# Editing a minibinder against a four helix bundle protein

The target is a four helix bundle protein from candidate phyla bacteria. Its site combines the start of the chain with neighbouring helical surfaces, where nonpolar side chains lie among charged ones.

Target sequence: MKVDDLIVYNKLFNLAIEIHYLTLEFPKYELYEIGSQLRRSSNSAPANLAEGFGNKYTKIYSISISRAQGEIRETVHHLKIAHRKSYLEKERLNYFLDQYDECGRMLYSLNLSILKKKNKSDS

Starting binder, 70 residues: ESVYDLLKRLGVKGVSKSQIKAKDEEVVKHALQQILFFEDEDDEVTFVINEDYELAYNPKTKELSLRKKQ

Predicted structure:
């Protein structure tokens, strides 16, 4: 199985594309401010999964998953700020929050499963 | 088909409609996808679905069940 087959990777990938186009709706002076921060963090989430995927259910993969979770939290933070600046409506914010919550729960579940197993070959 | 119907078709033990909400369906699909990577494990593997329930897989027996989190 390749990382491209992973449900959560594809969801995060597609969300990153949606975030990209969202940031183009912001005022032009935000292009390299909150817009850039949103594009970076939303893209980093799936990128961390791609980076760690080759380490197949090891502690190294778990670290990459944890980093992706961190990028999700950062993306959610910036989306909330963007909403408070009136760059997107509450309904659109809630859409992203729900999608990222779903992804977060997927990563949490997967990471717990990896961390619960005892794998002597990794030690 | 619904995730409930899918789980029943796969022979998952302990499934009822009240255990999985609409917001959890993709989490279940993701967990099912990951089972293939645990086929060589010796011990039971669990995947948290929501606050109350987990999907449990036994690699030796190939049995799946949905149960209250432990």
């Amino acid at each position: 199985m390749k990382v491209d087959d992973l449900i959560v990777y594809n969801k995060l990938f597609n969300l990153a594309i949606e975030i990209h186009y969202l940031t183009l709706e912001f005022p032009k002076y935000e292009l390299y401010e909150i817009g850039s921060q949103l594009r970076r963090s939303s893209n980093s989430a799936p990128a961390n999964l791609a980076e760690g995927f080759g380490n197949k259910y090891t502690k190294i993969y778990s670290i990459s998953i944890s980093r992706a979770q961190g990028e999700i939290r950062e993306t959610v933070h910036h989306l909330k700020i963007a909403h408070r600046k009136s760059y997107l409506e509450k309904e659109r914010l809630n859409y992203f929050l729900d999608q990222y919550d779903e992804c977060g729960r997927m990563l949490y579940s997967l990471n717990l499963s990896i961390l619960k197993k005892k794998n002597k070959s990794d030690s | 088909e619904s995730v409930y119907d899918l789980l029943k078709r796969l022979g998952v033990k302990g499934v009822s409609k009240s255990q999985i909400k609409a917001k959890d369906e993709e989490v279940v699909k993701h967990a099912l996808q990951q089972i293939l990577f645990f086929e060589d494990e010796d011990d039971e593997v669990t995947f948290v679905i929501n606050e109350d329930y987990e999907l449990a897989y036994n690699p030796k027996t190939k049995e799946l069940s949905l149960r209250k989190k432990q």

The binder meets this site mainly through its second helix, a loop and its first strand. All structures and outcomes here are computed, and none is confirmed by experiment. Each design is made from the incumbent, the best binder so far, and compared with it.

## Design 1: H to S at position 30

Problem: Binder H30, in the second helix, rests against target V8, M106 and L110. What happens with serine there?

Solution: Computed binding goes down, and the binder has no reliable placement. Serine is probably too small to cover this nonpolar patch.

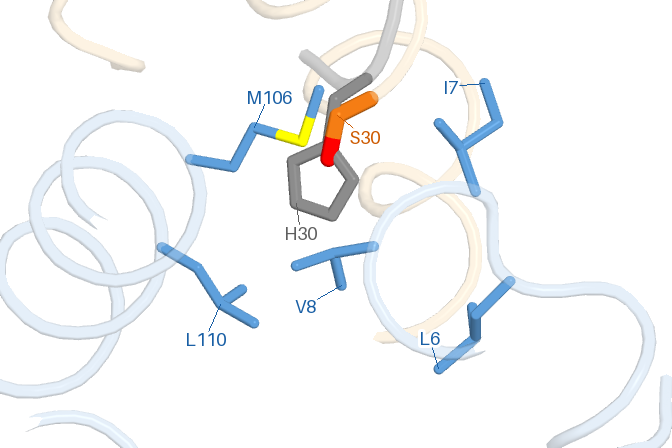
H to S at position 30, with the old side chain gray, the new one orange, and target residues including V8, M106 and L110 blue. Here and below, any dashes link polar atoms that lie close in one sampled model; a bond that most other predictions lack is treated as absent in the text.

## Design 2: V to D at position 48

Problem: Binder V48, in the first strand, hydrogen bonds through its backbone to target S109. How does aspartate fare?

Solution: The edit sends computed binding down, leaving the pose uncertain. Aspartate suits strands poorly and may unsettle the backbone that makes this bond.

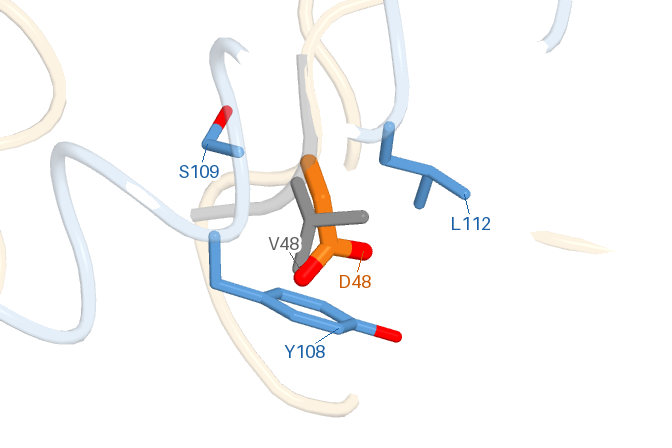
V to D at position 48, beside target Y108, S109 and L112.

## Design 3: Q to Y at position 33, F to L at position 37

Problem: In the binder's second helix, Q33 touches target M1, L6 and I7 and hydrogen bonds to the backbone of D5 and I7. Binder F37 meets target M1 and Y57. What do tyrosine and leucine do?

Solution: Computed binding goes down sharply, and no dependable pose emerges. Losing glutamine's hydrogen bonds is a plausible cause, but the two edits cannot be separated.

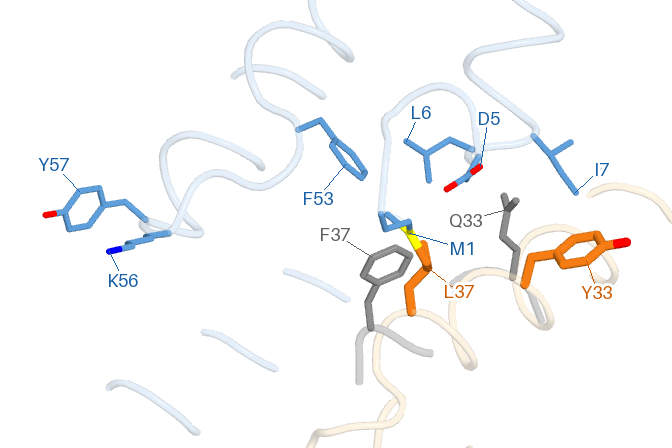
Q to Y at position 33 and F to L at position 37, with target M1, D5, I7 and Y57.

## Design 4: V to E at position 48

Problem: What if glutamate replaces binder V48, whose backbone bonds to target S109?

Solution: Computed binding goes down, and the placement is doubtful. Both acidic replacements lose ground, suggesting that this strand position prefers an uncharged, branched residue.

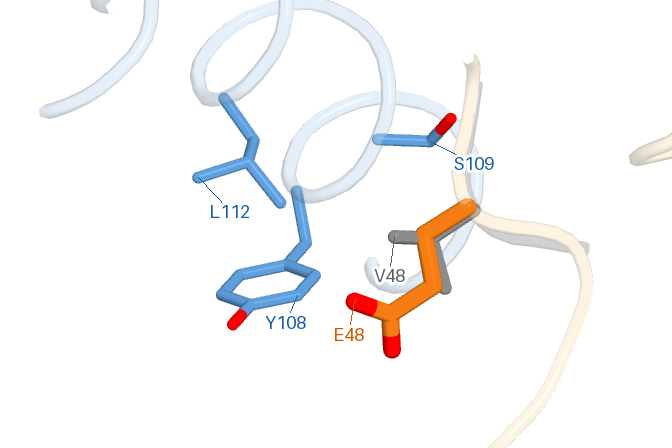
V to E at position 48, near target Y108, S109 and L112.

## Design 5: E to D at position 26

Problem: Binder E26, in the second helix, lies against target E102. What does a shorter acid do?

Solution: Computed binding goes down steeply, with no trustworthy pose. Aspartate keeps the negative charge but has less reach and favors helices less, which may explain the loss.

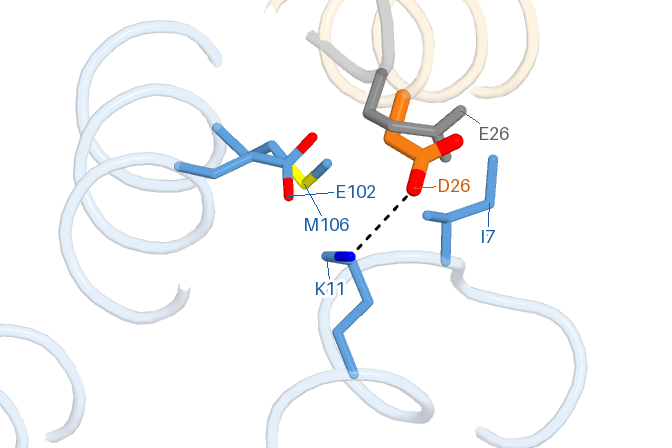
E to D at position 26, with target K11, E102 and M106.

## Design 6: F to M at position 37

Problem: Binder F37 contacts target M1 and Y57. How does flexible methionine compare with the ring?

Solution: Computed binding stays about level, so the incumbent remains. Methionine keeps both partners and adds target F53, suggesting that a nonaromatic hydrophobic side chain can serve here.

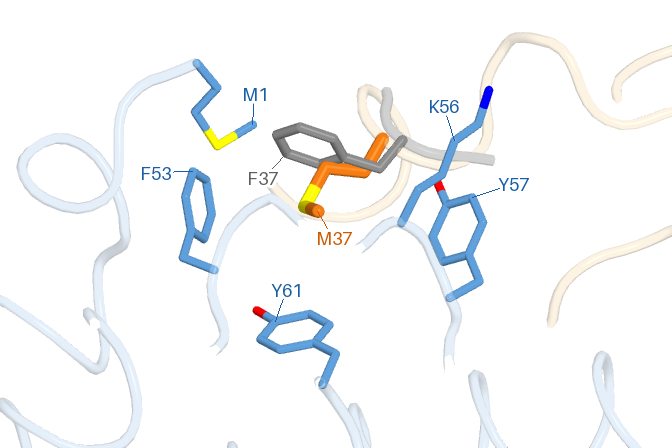
F to M at position 37, among target M1, F53 and Y57.

## Design 7: D to Y at position 24, F to V at position 47

Problem: Binder D24, in the second helix, forms a salt bridge with target R105, while binder F47, in the strand, leans on target S113. What follows with tyrosine and valine?

Solution: Computed binding goes far down, and the pose is unresolved. Tyrosine cannot make the salt bridge and valine offers less bulk, so either edit could be responsible.

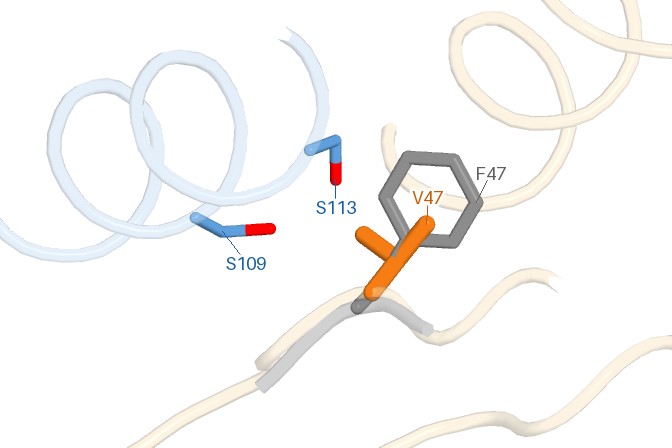
F to V at position 47, beside target S109 and S113.

## Design 8: D to E at position 24

Problem: Binder D24 pairs with target R105. What happens when the acid grows by one carbon?

Solution: Computed binding goes down heavily, without a reliable pose. Charge alone is apparently insufficient, and the salt bridge may depend on aspartate's exact reach.

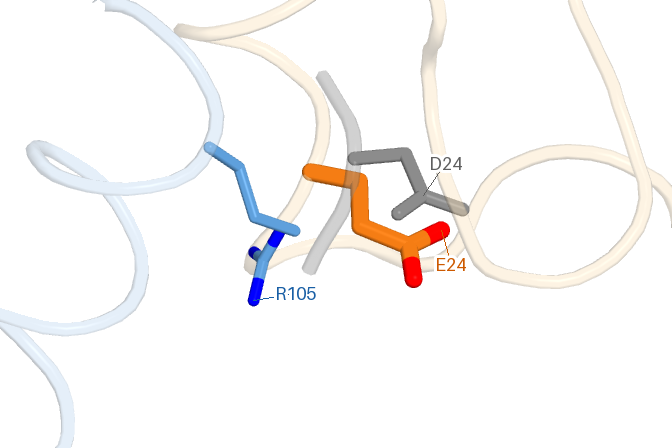
D to E at position 24, next to target R105.

## Design 9: A to P at position 22

Problem: Binder A22 sits in the second helix with no consistent target contact. What does proline do?

Solution: Computed binding goes down. Proline finds no steady partner either. Its ring constrains the backbone and removes a hydrogen bond donor, so it may distort the helix just before the contacting residues.

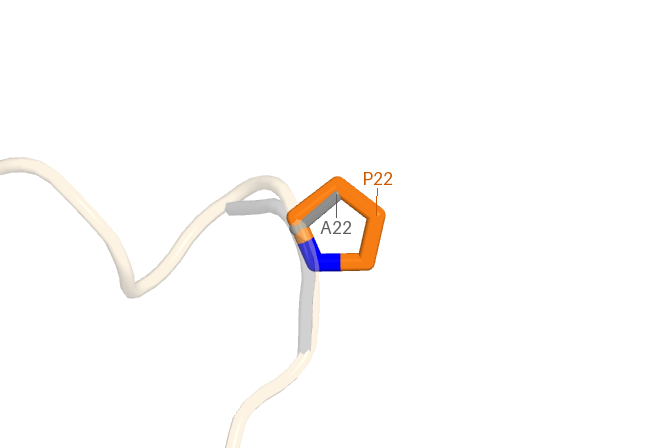
A to P at position 22, with no target residue close enough to draw.

## Design 10: E to K at position 26

Problem: Binder E26 touches target E102, another acid. What comes of reversing the binder's charge?

Solution: With lysine, computed binding goes down. It contacts target E102 and M106, and binder H30 gains target L6. However, the new positive charge lies near target K11, and repulsion probably outweighs the added packing.

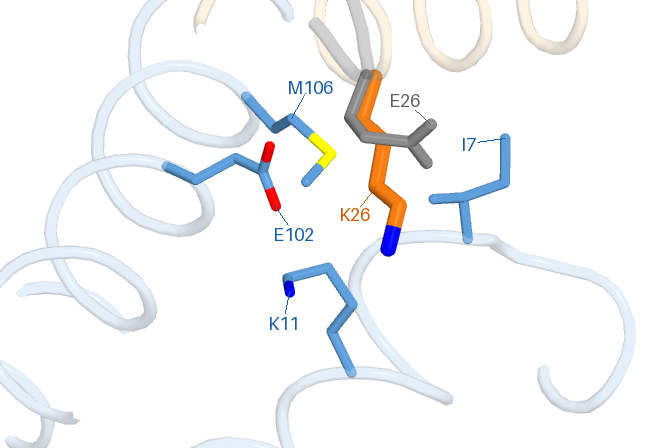
E to K at position 26, near target K11, E102 and M106.

## Design 11: F to W at position 47

Problem: Binder F47 rests on target S113. How does a larger aromatic side chain fare?

Solution: Computed binding goes down by a wide margin, and the placement becomes uncertain. Tryptophan may be too bulky to fit between the binder's strand and the target's helix.

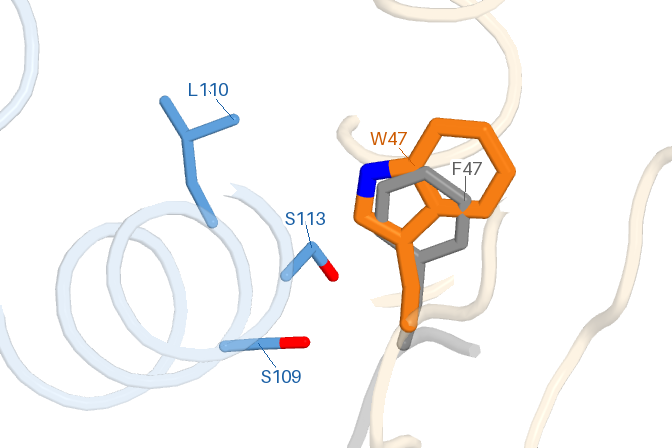
F to W at position 47, with target S109, L110 and S113.

## Design 12: E to D at position 26, F to M at position 37

Problem: Binder E26 meets target E102, and binder F37 meets target M1 and Y57. What do aspartate and methionine do together?

Solution: Computed binding goes down sharply, with no credible pose. Aspartate is the likely cause, since it brings a large loss alone while methionine alone is neutral.

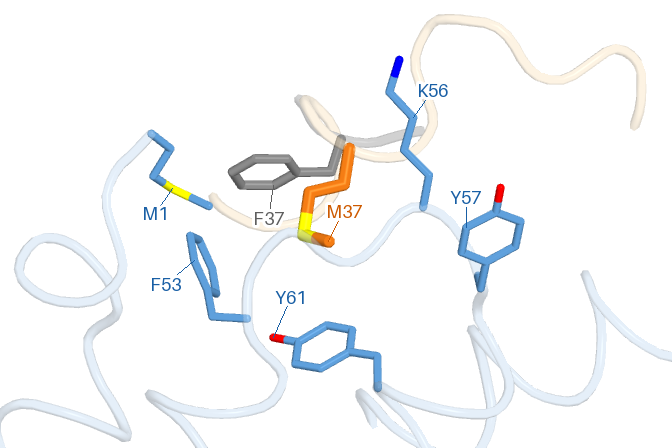
F to M at position 37, beside target M1, F53 and Y57.

## Design 13: E to D at position 26, I to M at position 49

Problem: Binder E26 contacts target E102, whereas binder I49, in the strand, has no steady target partner. How does this pair of edits fare?

Solution: Again computed binding goes far down, and the pose is unsettled. The result resembles that of aspartate alone and says little about position 49.

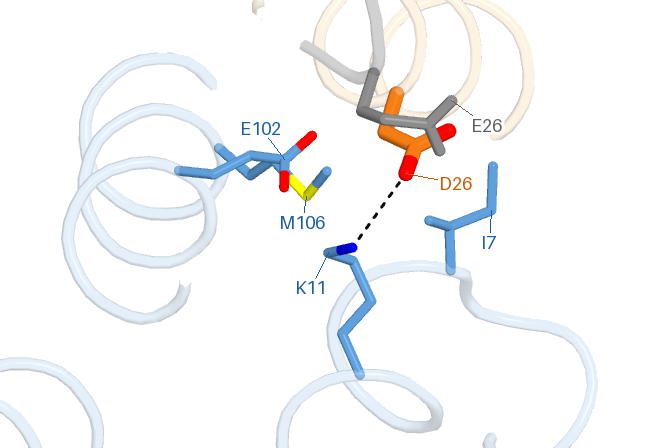
E to D at position 26, near target K11, E102 and M106.

## Design 14: E to L at position 26

Problem: Binder E26 sits against target E102. What happens with uncharged leucine?

Solution: Computed binding goes up, and this design becomes the incumbent. Leucine nestles against target K11, E102 and M106. Binder H30 adds target L6 and I7, and binder D43 gains a salt bridge to target K120. With both charges nearby, a neutral, helix-friendly side chain can probably pack without the repulsion that the acids or lysine would meet.

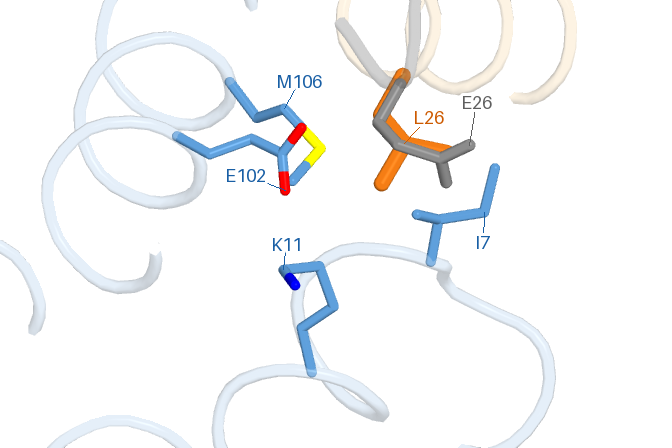
E to L at position 26, among target K11, E102 and M106.

## Design 15: Q to N at position 34

Problem: Binder Q34, in the second helix, touches target L110. What does a shorter amide do?

Solution: Computed binding goes up strongly, and N34 joins L26 in the incumbent. Asparagine still touches target L110. Binder F37 trades target M1 for T58, Y61 and I114, while the bridge from binder D43 to target K120 disappears. The shorter side chain may let the nearby ring settle against the target's helices.

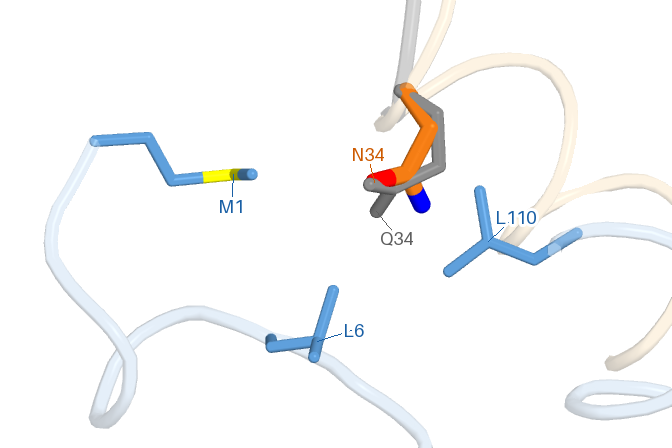
Q to N at position 34, with target M1, L6 and L110.

## Design 16: F to P at position 38, E to D at position 41

Problem: Binder F38, in the second helix, now covers target S113, I114 and K117. Binder E41, in the loop, lies along that lysine and forms a salt bridge with it. What follows with proline and aspartate?

Solution: Computed binding goes down steeply. Proline only grazes target K117, and aspartate holds no lasting contact. Binder F37 loses target T58, Y61 and I114, although binder F47 gains target S109 and L110. Lost packing, a disturbed helix and the missing salt bridge could all contribute, and neither edit is tested alone.

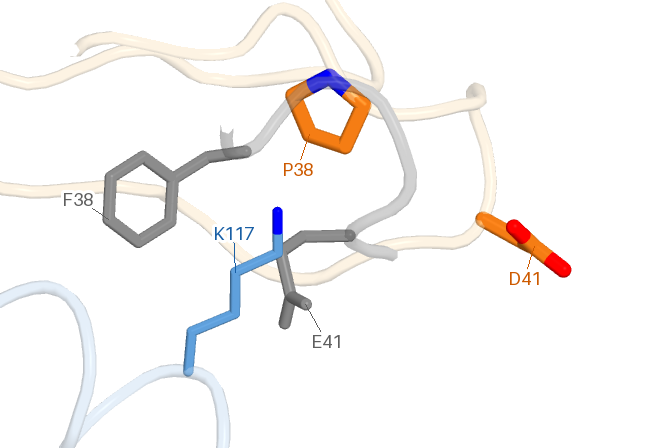
F to P at position 38 and E to D at position 41 near target K117, with the old binder laid onto the new pose.

## Design 17: V to A at position 12, S to D at position 16

Problem: Binder V12 and S16 are loop residues without steady target contacts. What do alanine and aspartate do there?

Solution: Computed binding goes up, and both edits enter the incumbent. Neither new residue steadily engages the target, and binder T46 loses its hydrogen bond to target K116. The contacts do not explain the gain, and neither edit can be credited alone.

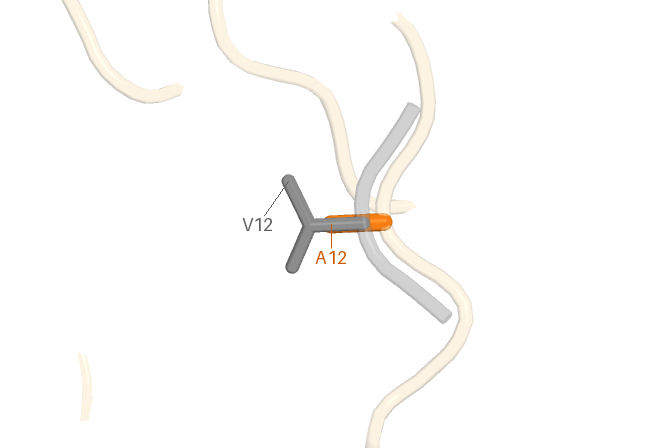
V to A at position 12, with no target residue within drawing range.

## Design 18: T to Y at position 46

Problem: Binder T46, in the strand, makes a backbone hydrogen bond to target S113. How does tyrosine compare?

Solution: Computed binding goes down. Tyrosine keeps that bond and both touches and hydrogen bonds to target K116, so the contacts leave the loss unexplained. Threonine's branched shape may support the strand better.

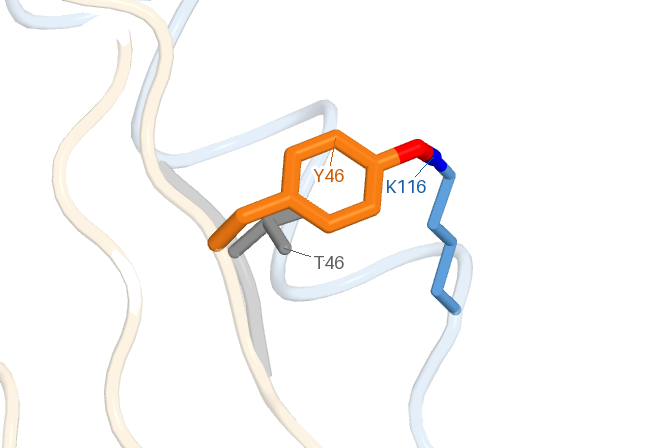
T to Y at position 46, beside target K116.

## Design 19: N to L at position 34

Problem: Binder N34 contacts target L110. What happens with a nonpolar side chain of similar size?

Solution: Leucine takes computed binding far down and leaves no reliable pose. Since glutamine also trails asparagine, this position seems to need a side chain that is both short and polar.

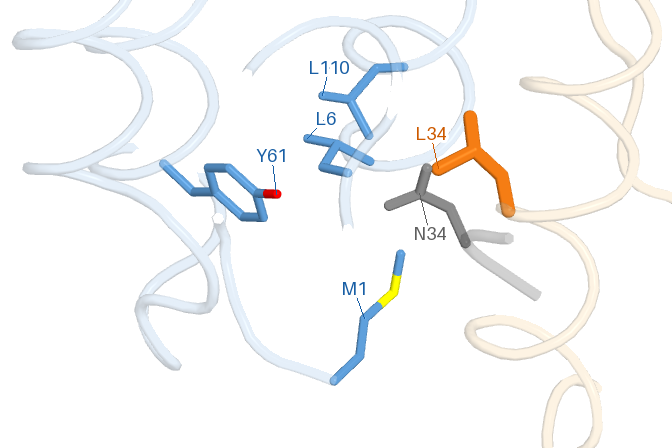
N to L at position 34, among target L6, Y61 and L110.

## What the target wants from a binder

The overall best is design 17, whose computed binding is far above the start and whose interface is confidently predicted. It carries V to A at position 12, S to D at position 16, E to L at position 26 and Q to N at position 34.

Final sequence: ESVYDLLKRLGAKGVDKSQIKAKDELVVKHALQNILFFEDEDDEVTFVINEDYELAYNPKTKELSLRKKQ

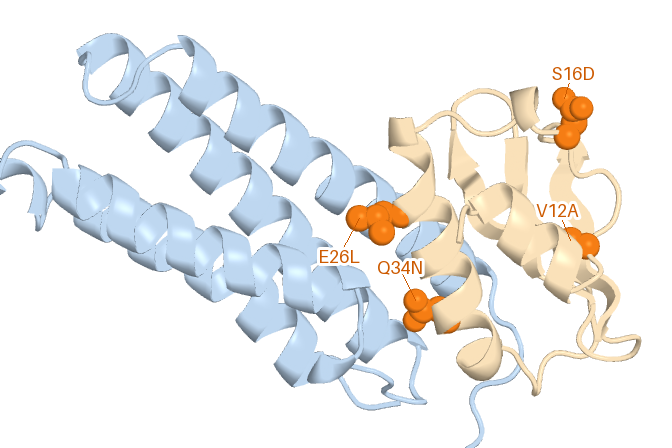
The whole final complex, with the target pale blue, the binder pale orange and the side chains that differ from the start as orange spheres.

The predictions favor a binder whose second helix carries closely sized side chains. These include aspartate at 24 for target R105, neutral leucine at 26 between target K11 and E102, and short, polar asparagine at 34 against target L110. They also favor keeping binder H30 over the nonpolar patch around target V8, M106 and L110. Binder Q33 bonds to the target's backbone, though its contribution is never isolated.

Further along, the modelled interface uses large hydrophobic residues at binder positions 37 and 38 around target I114, with methionine tolerated at 37 in the starting binder. The acidic loop residues D40, E41 and D43 of the binder pair with target K117 and K118. In the strand, the predictions favor keeping binder T46, F47 and V48 along target S109 and S113.

They disfavor proline in the second helix, serine at 30, a longer acid at 24, charge at 26, leucine at 34, larger aromatics at 46 or 47, and acids at 48. Extra contacts do not guarantee better computed binding, and a single carbon of side chain length can move it a long way in either direction.